# Mutating an antibody against an archaeal DUF2769 protein

The target is an archaeal DUF2769 domain-containing protein, possibly just one domain of it: MPVDDTKENLAICMNYCGTCPSLPYPPQPMLFCARGKSPEIIVKKGCKCPACLVYARYKLKDLYFCDIGKAP

The starting antibody Fv is: VH: EVQLLESGGGLVQPGGSLRLSCAASGFTVSSYFMNWVRQAPGKGLEWVSSILPVGDYTYYADSVKGRFTISRDNSKNTLYLQMNSLRAEDTAVYYCAGDVGNKGMAVWGQGTTVTVSS VL: DIQMTQSPSSLSASVGDRVTITCRSSQRIYKYLNWYQQKPGKAPKLLIFVADDLQSGVPSRFRGSGSETDFTLTISGLQPEDSATYYCQQHLIFPWTFGGGTKVEIK

The two are predicted to dock like this:
């Protein structure tokens, strides 16, 4: 389910992806499941998506949207 | 070499204010998730506040919300904690700590002591 | 808030012993659990992150394990310099919360 790019969803994202050990630097665009993947190579050290309220709300099933891009 | 150095602690009366500083060297405070953690005498660690590198998002423990403000000055490479309306239970050693790569607080200062007493 | 319950609160062991410290969270935190060591008068030191990843420069006698709600820190072959207080910390979501600490003393 496509994720809405909203301030509320971004604020939720900051508490999960924003503190994720796999978050790339620089971290833009953030809210990767709505905005698209990072241009950086992702070093996978775990994914907080299964705990994320946005993930649950939009019934997402993939991991590492920072690496794979927008949720379909 | 990465170092954090806290200053600004001291003795203050209840209701008073203090500003703590944390000067960083060997890394850029605006690039990392920065934290204040305190430890009351003989007690465990208590998280106080954090500032994220992205969008100036700030977080506070319930015990300090509305009284404490975390901030940073990128030109001075310094983290701050403005503490207002201080209470006896705020008496502690205050540490600043940097979370490198979002893996945990890997870099700590030596702490600065705040004593709130009449 | 996620409560972290750490046990024991203290223990006494001999050099060379295997020491195990446990930490339990009040809700699921996956593997987002850190361990810190603190010696008297010093700042805490990160030992382990993401439950079982060893921080650079930390001796291999330290090992973390667990996931979800139940976590352990094991020191295999206790050394005199390991006398300290150990804290777990959940790293899933703000507010960060620490366990109450485990004081390890050498007999």
């Amino acid at each position: 389910m496509p994720v809405d790019d909203t301030k509320e969803n971004l604020a939720i994202c900051m508490n999960y992806c924003g503190t994720c050990p796999s978050l790339p630097y620089p971290p833009q665009p953030m809210l990767f499941c709505a905005r698209g993947k990072s241009p950086e190579i992702i070093v996978k050290k775990g994914c907080k998506c299964p705990a994320c309220l946005v993930y649950a709300r939009y019934k997402l099933k993939d991991l590492y949207f920072c690496d794979i891009g927008k949720a379909p | 070499e990465v170092q954090l150095l806290e200053s600004g602690g001291g003795l203050v009366q209840p209701g008073g204010s203090l500003r703590l500083s944390c000067a960083a060297s060997g890394f850029t405070v605006s690039s990392y998730f920065m934290n204040w953690v305190r430890q009351a005498p003989g007690k465990g660690l208590e998280w106080v506040s954090s500032i994220l590198p992205v969008g100036d998002y700030t977080y506070y423990a319930d015990s300090v919300k509305g009284r404490f403000t975390i901030s940073r000055d990128n030109s001075k490479n310094t983290l701050y904690l403005q503490m207002n309306s201080l209470r006896a239970e705020d008496t502690a050693v205050y540490y600043c700590a940097g979370d490198v790569g979002n893996k945990g607080m890997a870099v700590w200062g030596q702490g600065t002591t705040v004593t709130v007493s009449s | 808030d996620i409560q972290m319950t750490q046990s024991p609160s203290s223990l006494s062991a001999s050099v060379g012993d295997r020491v195990t410290i446990t930490c339990r969270s009040s809700q699921r935190i996956y593997k987002y659990l850190n361990w810190y060591q603190q010696k008297p008068g010093k700042a805490p030191k990160l030992l382990i992150f993401v439950a079982d990843d060893l921080q650079s420069g930390v001796p291999s006698r330290f090992r973390g394990s667990g996931s979800e709600t139940d976590f352990t820190l094991t020191i295999s072959g206790l050394q005199p310099e390991d006398s300290a207080t150990y804290y777990c910390q959940q790293h899933l979501i703000f507010p960060w919360t620490f366990g109450g600490g485990t004081k390890v003393e050498i007999k």

The target site combines helical residues (L10, A11, M14–Y16, G18, T19, P50, A51) with loop residues (C20, P21, L23, Y25, P27, M30, K45–K48). Numbering is sequential along each chain rather than following an antibody scheme. All structures here are computed, and binding effects are predicted from them, not measured. Each step mutates the running best and is compared with it.

## Step 1

Problem: Heavy-chain Y57 packs against target A11 and M14, and light-chain V50 against target P21. What does heavy-chain Y57R/light-chain V50A do?

Solution: The pair is predicted to weaken binding, so the starting design stays. Arginine keeps tyrosine's partners, but alanine makes no stable contact, probably being too short to reach P21.

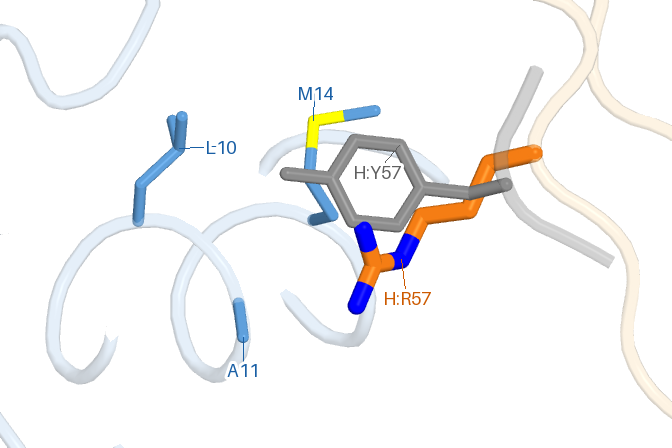
Heavy-chain Y57R beside target L10, A11 and M14, with the old side chain gray, the new one orange and target residues blue. Throughout, dashed lines are the polar contacts of just the one model drawn; a bond that most other predictions lack is treated as absent in the text.

## Step 2

Problem: Heavy-chain G101 grazes target C20 and P21, while light-chain I93 rests on target N15 and Y16. How does heavy-chain G101F/light-chain I93Q fare?

Solution: It is expected to enhance affinity and becomes the running best. Phenylalanine reaches target Y25, and glutamine both packs and hydrogen-bonds with Y16. The aromatic pairing, the polar bond or both could be responsible.

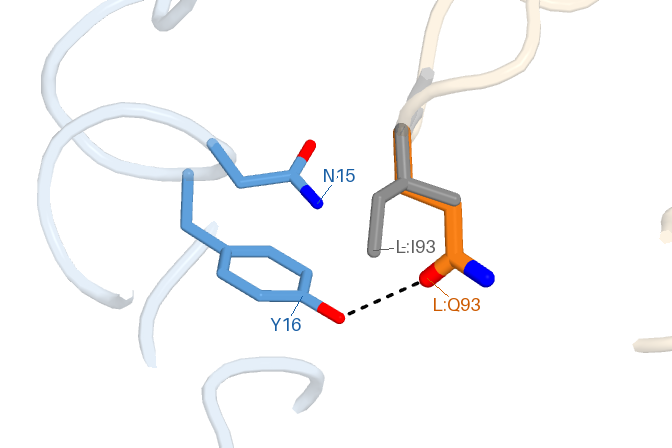
Light-chain I93Q with target N15 and Y16.

## Step 3

Problem: In CDR-L3, the backbones of light-chain H91 and F94 hydrogen-bond to target K48 and N15, respectively, and F94 also packs on target T19. What follows from H91D/F94Y?

Solution: Binding is predicted to weaken greatly, and the pair is dropped. The variant cannot be placed reliably on the target, so contacts offer no explanation. A new charge or hydroxyl might unsettle this loop.

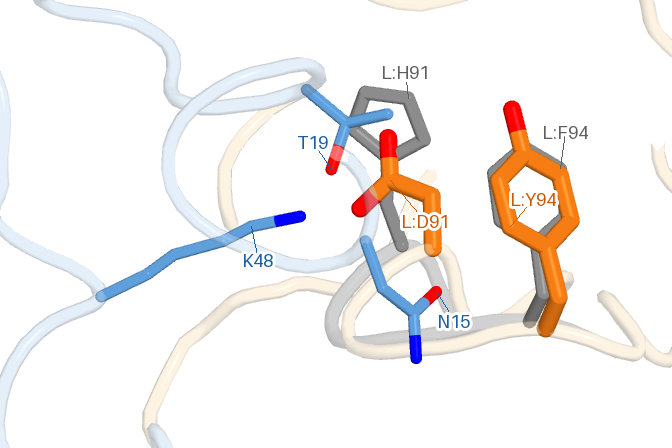
Light-chain H91D/F94Y with target N15, T19 and K48.

## Step 4

Problem: Heavy-chain V100 has no lasting target contact. Light-chain Y32 packs on target P21 and K48 and hydrogen-bonds to the target C47 backbone. What about heavy-chain V100L/light-chain Y32F?

Solution: This is predicted to strengthen binding, and both mutations carry forward. Phenylalanine gives up the hydrogen bond but lies against target P21, G46, C47 and K48, suggesting that close packing can replace the hydroxyl. Leucine stays off the target, though it could help indirectly.

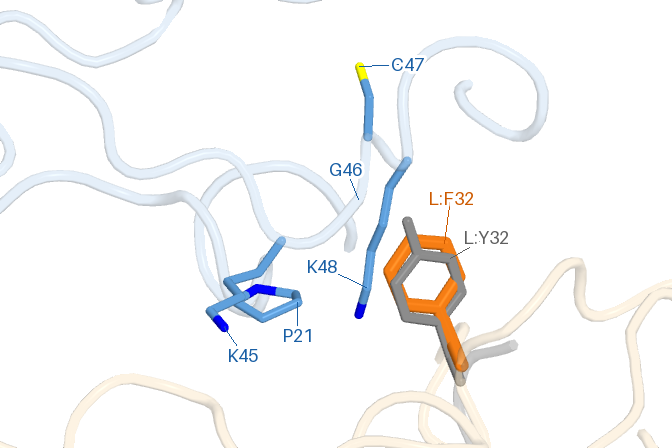
Light-chain Y32F with target P21 and K45–K48.

## Step 5

Problem: Heavy-chain F33 sits against target T19, and light-chain Y30 against target P50. What is the effect of heavy-chain F33N/light-chain Y30L?

Solution: The change is expected to enhance affinity, giving a new running best. Leucine retains P50, asparagine only brushes T19, and neighboring heavy-chain Y32 now meets target Y25. Removing a bulky ring may let the loops settle closer, but neither mutation is tested alone.

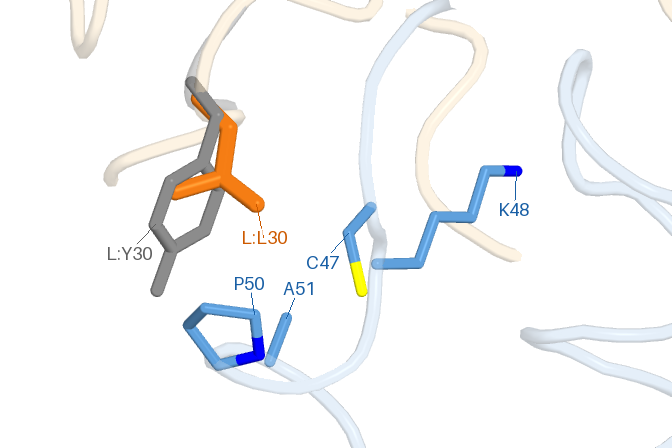
Light-chain Y30L with target C47, K48, P50 and A51.

## Step 6

Problem: Light-chain V50 touches target P21. Light-chain L92 packs on target K48 and A51, and its backbone hydrogen-bonds to K48. How does V50W/L92E compare?

Solution: Affinity is expected to fall sharply, so the running best stands. Tryptophan reaches target P21 and K45. Glutamate keeps A51 and the backbone bond, but loses the K48 packing and forms no salt bridge. Heavy-chain Y32 and F101 both leave target Y25, suggesting a shift across the interface.

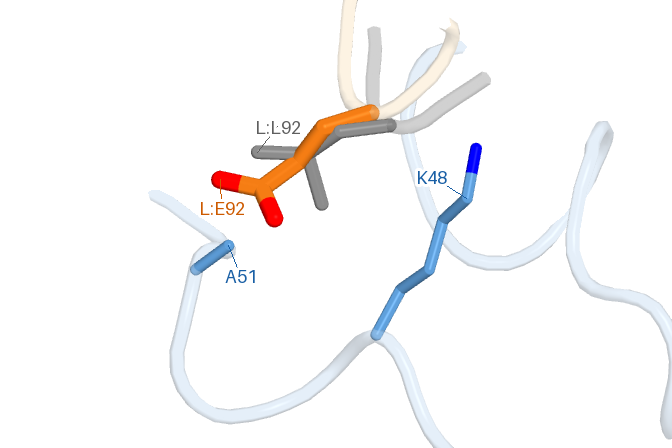
Light-chain L92E with target K48 and A51.

## Step 7

Problem: Heavy-chain V54 lies against target M14 and P27, and heavy-chain F101 against target Y25. What happens with V54Y/F101I?

Solution: The mutations are predicted to weaken binding and are discarded. Tyrosine finds no new partners, while isoleucine leaves Y25 and merely grazes target P21. Heavy-chain Y32 also loses Y25, and heavy-chain N102 loses its hydrogen bonds to target G18 and Y25. The ring at 101 may organize this patch.

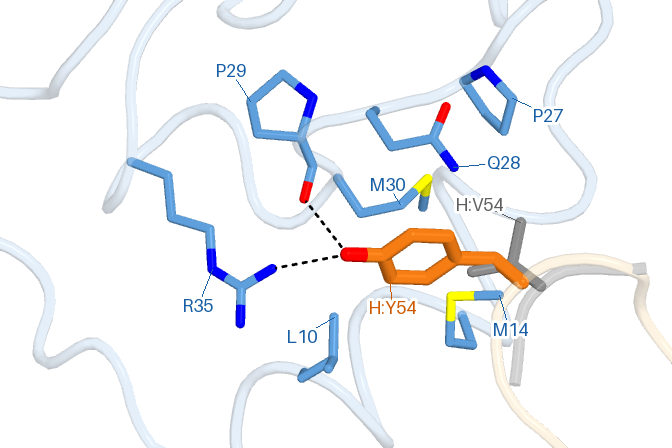
Heavy-chain V54Y with target residues including M14, P27 and M30.

## Step 8

Problem: Heavy-chain L52 packs on target M14, while light-chain L92 holds target K48 and A51. What does heavy-chain L52N/light-chain L92T bring?

Solution: A large reduction in affinity is expected, and neither is kept. No trustworthy bound arrangement emerges. Both mutations replace a hydrophobic side chain with a more polar one, a plausible cost that the contacts cannot confirm.

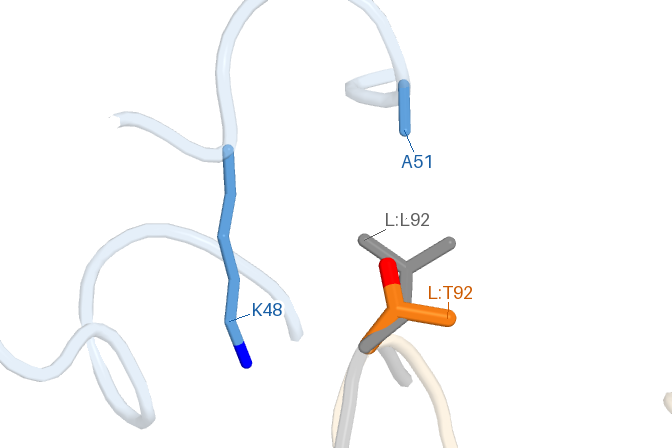
Light-chain L92T laid onto the earlier design's pose, with target K48 and A51.

## Step 9

Problem: The same leucines face target M14 and target K48 and A51, respectively. How does heavy-chain L52M/light-chain L92N do?

Solution: It is predicted to weaken binding greatly and is set aside. Methionine trades M14 for target G18 and T19. Asparagine keeps only the backbone bond to K48, and light-chain Q93 loses its bond to target Y16. Leucine at 92 probably suits alanine and lysine's hydrocarbon stem better than an amide does.

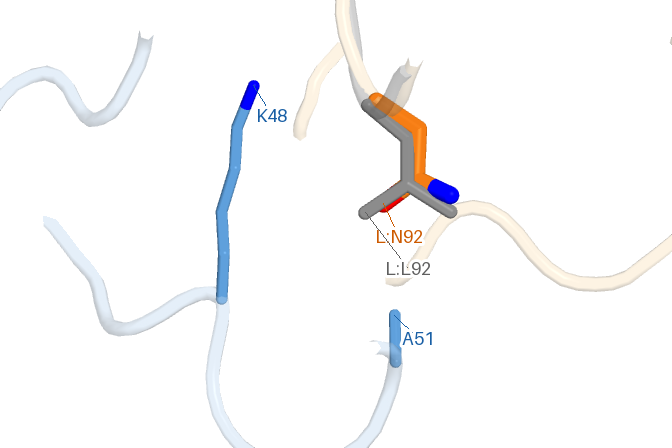
Light-chain L92N with target K48 and A51.

## Step 10

Problem: Light-chain F94 packs on target N15 and T19 and bonds to N15 through its backbone; light-chain W96 also covers T19. What results from F94I/W96L?

Solution: Affinity is expected to decrease, leaving the running best in place. Isoleucine preserves only the backbone bond, and leucine has no consistent target contact. These smaller side chains apparently cannot cover the helix as the rings do.

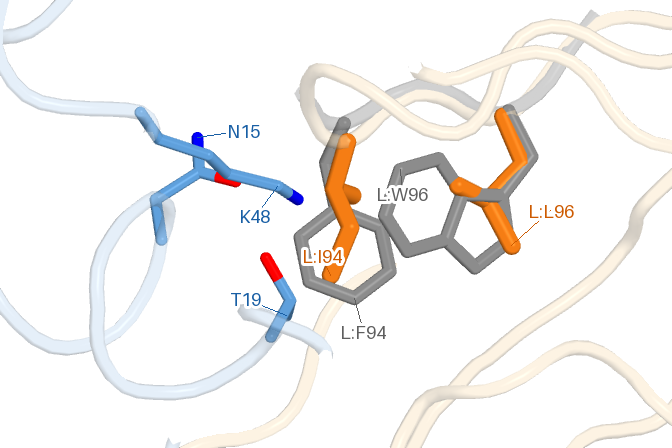
Light-chain F94I/W96L with target N15, T19 and K48.

## Step 11

Problem: Heavy-chain Y59 skims target A11, M14 and N15, and heavy-chain F101 packs on target Y25. Where does Y59W/F101I lead?

Solution: Weaker binding is predicted, and the pair is dropped. Tryptophan gains packing on N15, but isoleucine again misses Y25, as do heavy-chain Y32 and N102. The salt bridge from light-chain D53 to target K45 also disappears. The resemblance to step 7 points toward F101I.

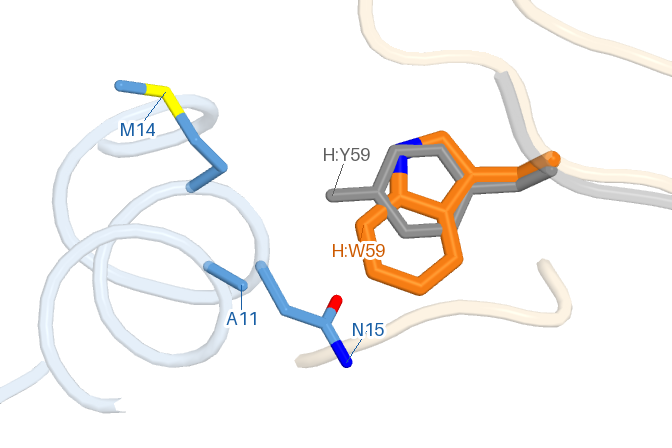
Heavy-chain Y59W with target A11, M14 and N15.

## Step 12

Problem: Heavy-chain N33 lightly touches target T19, and light-chain L92 packs on target K48 and A51. What comes of heavy-chain N33K/light-chain L92Q?

Solution: This is expected to reduce affinity substantially, so it is not retained. Lysine still only brushes T19. Glutamine keeps just the backbone bond to K48, while light-chain Q93 loses its bond to target Y16 and light-chain F94 its packing on target N15. Leucine may help seat the whole loop.

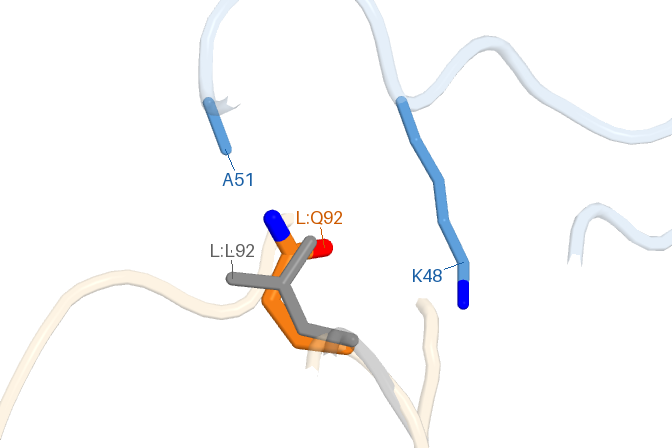
Light-chain L92Q with target K48 and A51.

## Step 13

Problem: Heavy-chain N33 skirts target T19, while heavy-chain F101 rests on target Y25. What does N33K/F101L do?

Solution: It is predicted to weaken binding, and the running best is unchanged. Lysine adds no contact. Leucine, like isoleucine, only grazes target P21, and heavy-chain Y32 and N102 lose Y25 too. Hydrophobicity alone seems insufficient at 101.

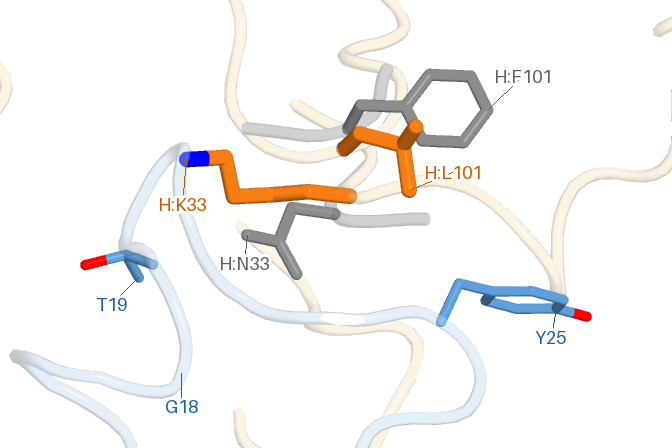
Heavy-chain N33K/F101L with target G18, T19 and Y25.

## Step 14

Problem: Heavy-chain Y59 lies loosely by target A11, M14 and N15. Light-chain F94 covers target N15 and T19, with a backbone bond to N15. How does heavy-chain Y59V/light-chain F94S fare?

Solution: The pair is expected to reduce affinity and is discarded. Valine makes no regular contact. Serine keeps the backbone bond and adds a hydrogen bond to N15, but loses the packing. Heavy-chain L52 and V54 gain contacts while heavy-chain Y32 and Y57 lose some. These gains apparently do not make up for the missing rings.

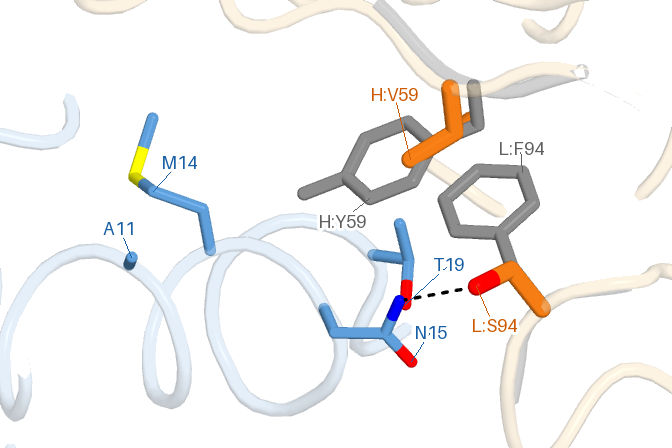
Heavy-chain Y59V/light-chain F94S with target A11, M14, N15 and T19.

## Step 15

Problem: Light-chain F32 packs on target P21 and G46–K48, and light-chain V50 shares P21. What is the effect of F32W/V50I?

Solution: Binding is predicted to weaken markedly, so neither carries forward. Both residues keep their partners, and light-chain L92 gains target Y16, but heavy-chain Y32 and N102 lose target Y25. The local contacts do not explain so large a drop; extra bulk may tilt the target.

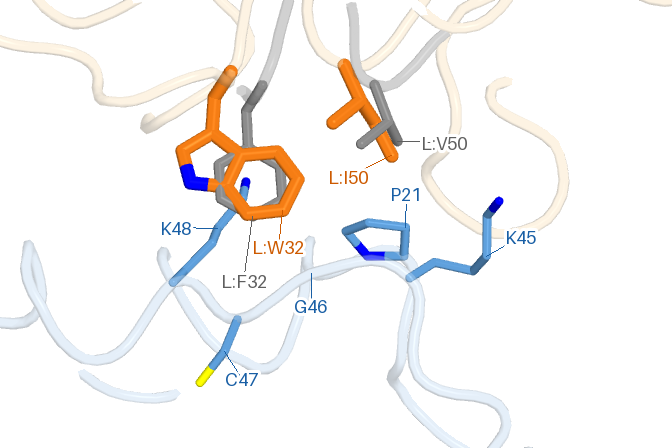
Light-chain F32W/V50I with target P21 and K45–K48.

## Step 16

Problem: Heavy-chain N33 just reaches target T19, and light-chain V50 packs on target P21. What follows from heavy-chain N33Y/light-chain V50D?

Solution: The pair is expected to reduce affinity greatly and is dropped. Tyrosine packs on target G18 and T19 and hydrogen-bonds to the G18 backbone, but aspartate only skims target P21 and K45. Heavy-chain Y32, L52 and Y57 lose target Y25, M14 and A11, respectively. The ring may displace its neighbors, or the charge may suit proline poorly.

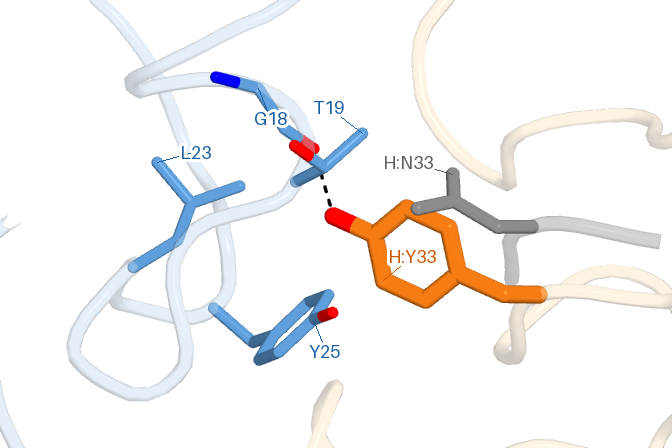
Heavy-chain N33Y with target G18, T19, L23 and Y25.

## The resulting design

The overall best comes from step 5 and carries heavy-chain F33N/V100L/G101F and light-chain Y30L/Y32F/I93Q. Its interface is modelled with confidence, and it is predicted to bind far more strongly than the start.

Its sequence is: VH: EVQLLESGGGLVQPGGSLRLSCAASGFTVSSYNMNWVRQAPGKGLEWVSSILPVGDYTYYADSVKGRFTISRDNSKNTLYLQMNSLRAEDTAVYYCAGDLFNKGMAVWGQGTTVTVSS VL: DIQMTQSPSSLSASVGDRVTITCRSSQRILKFLNWYQQKPGKAPKLLIFVADDLQSGVPSRFRGSGSETDFTLTISGLQPEDSATYYCQQHLQFPWTFGGGTKVEIK

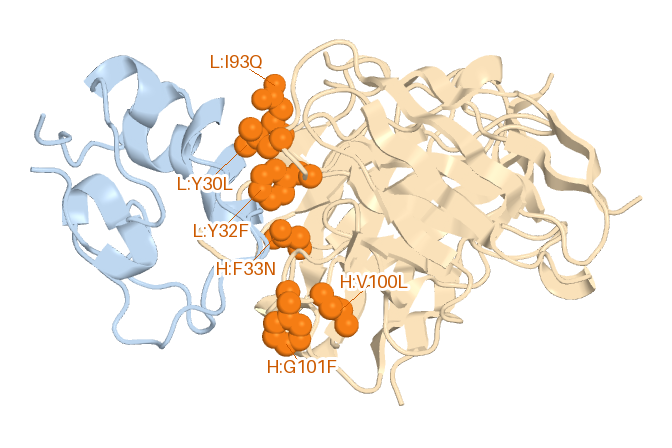
The whole final complex, with the target pale blue, the binder pale orange and side chains that differ from the start as orange spheres.

## What this target wants

Every step changes two residues, so preferences at single positions remain inferences.

In the heavy chain, the predictions favor phenylalanine at 101, joining Y32 and N102 around target Y25, with N102 also bonding to the target G18 and C20 backbones. They favor hydrophobic L52, V54 and Y57 over target M14, and a small residue such as asparagine at 33.

In the light chain, they favor leucine at 92 against target K48 and A51, phenylalanine at 32 and compact valine at 50 against target P21, and leucine at 30 on target P50. Glutamine at 93 offers target Y16 a hydrogen bond, while aromatic F94 and W96 cover target T19. The backbones of H91, L92 and F94 anchor target K48 and N15, and D53 pairs with target K45.

The predictions argue against polar or charged residues at light-chain 92, aliphatic ones at heavy-chain 101, removing the CDR-L3 rings, and adding bulk or charge beside target P21. Above all, they disfavor gaining a local contact at the expense of packing elsewhere.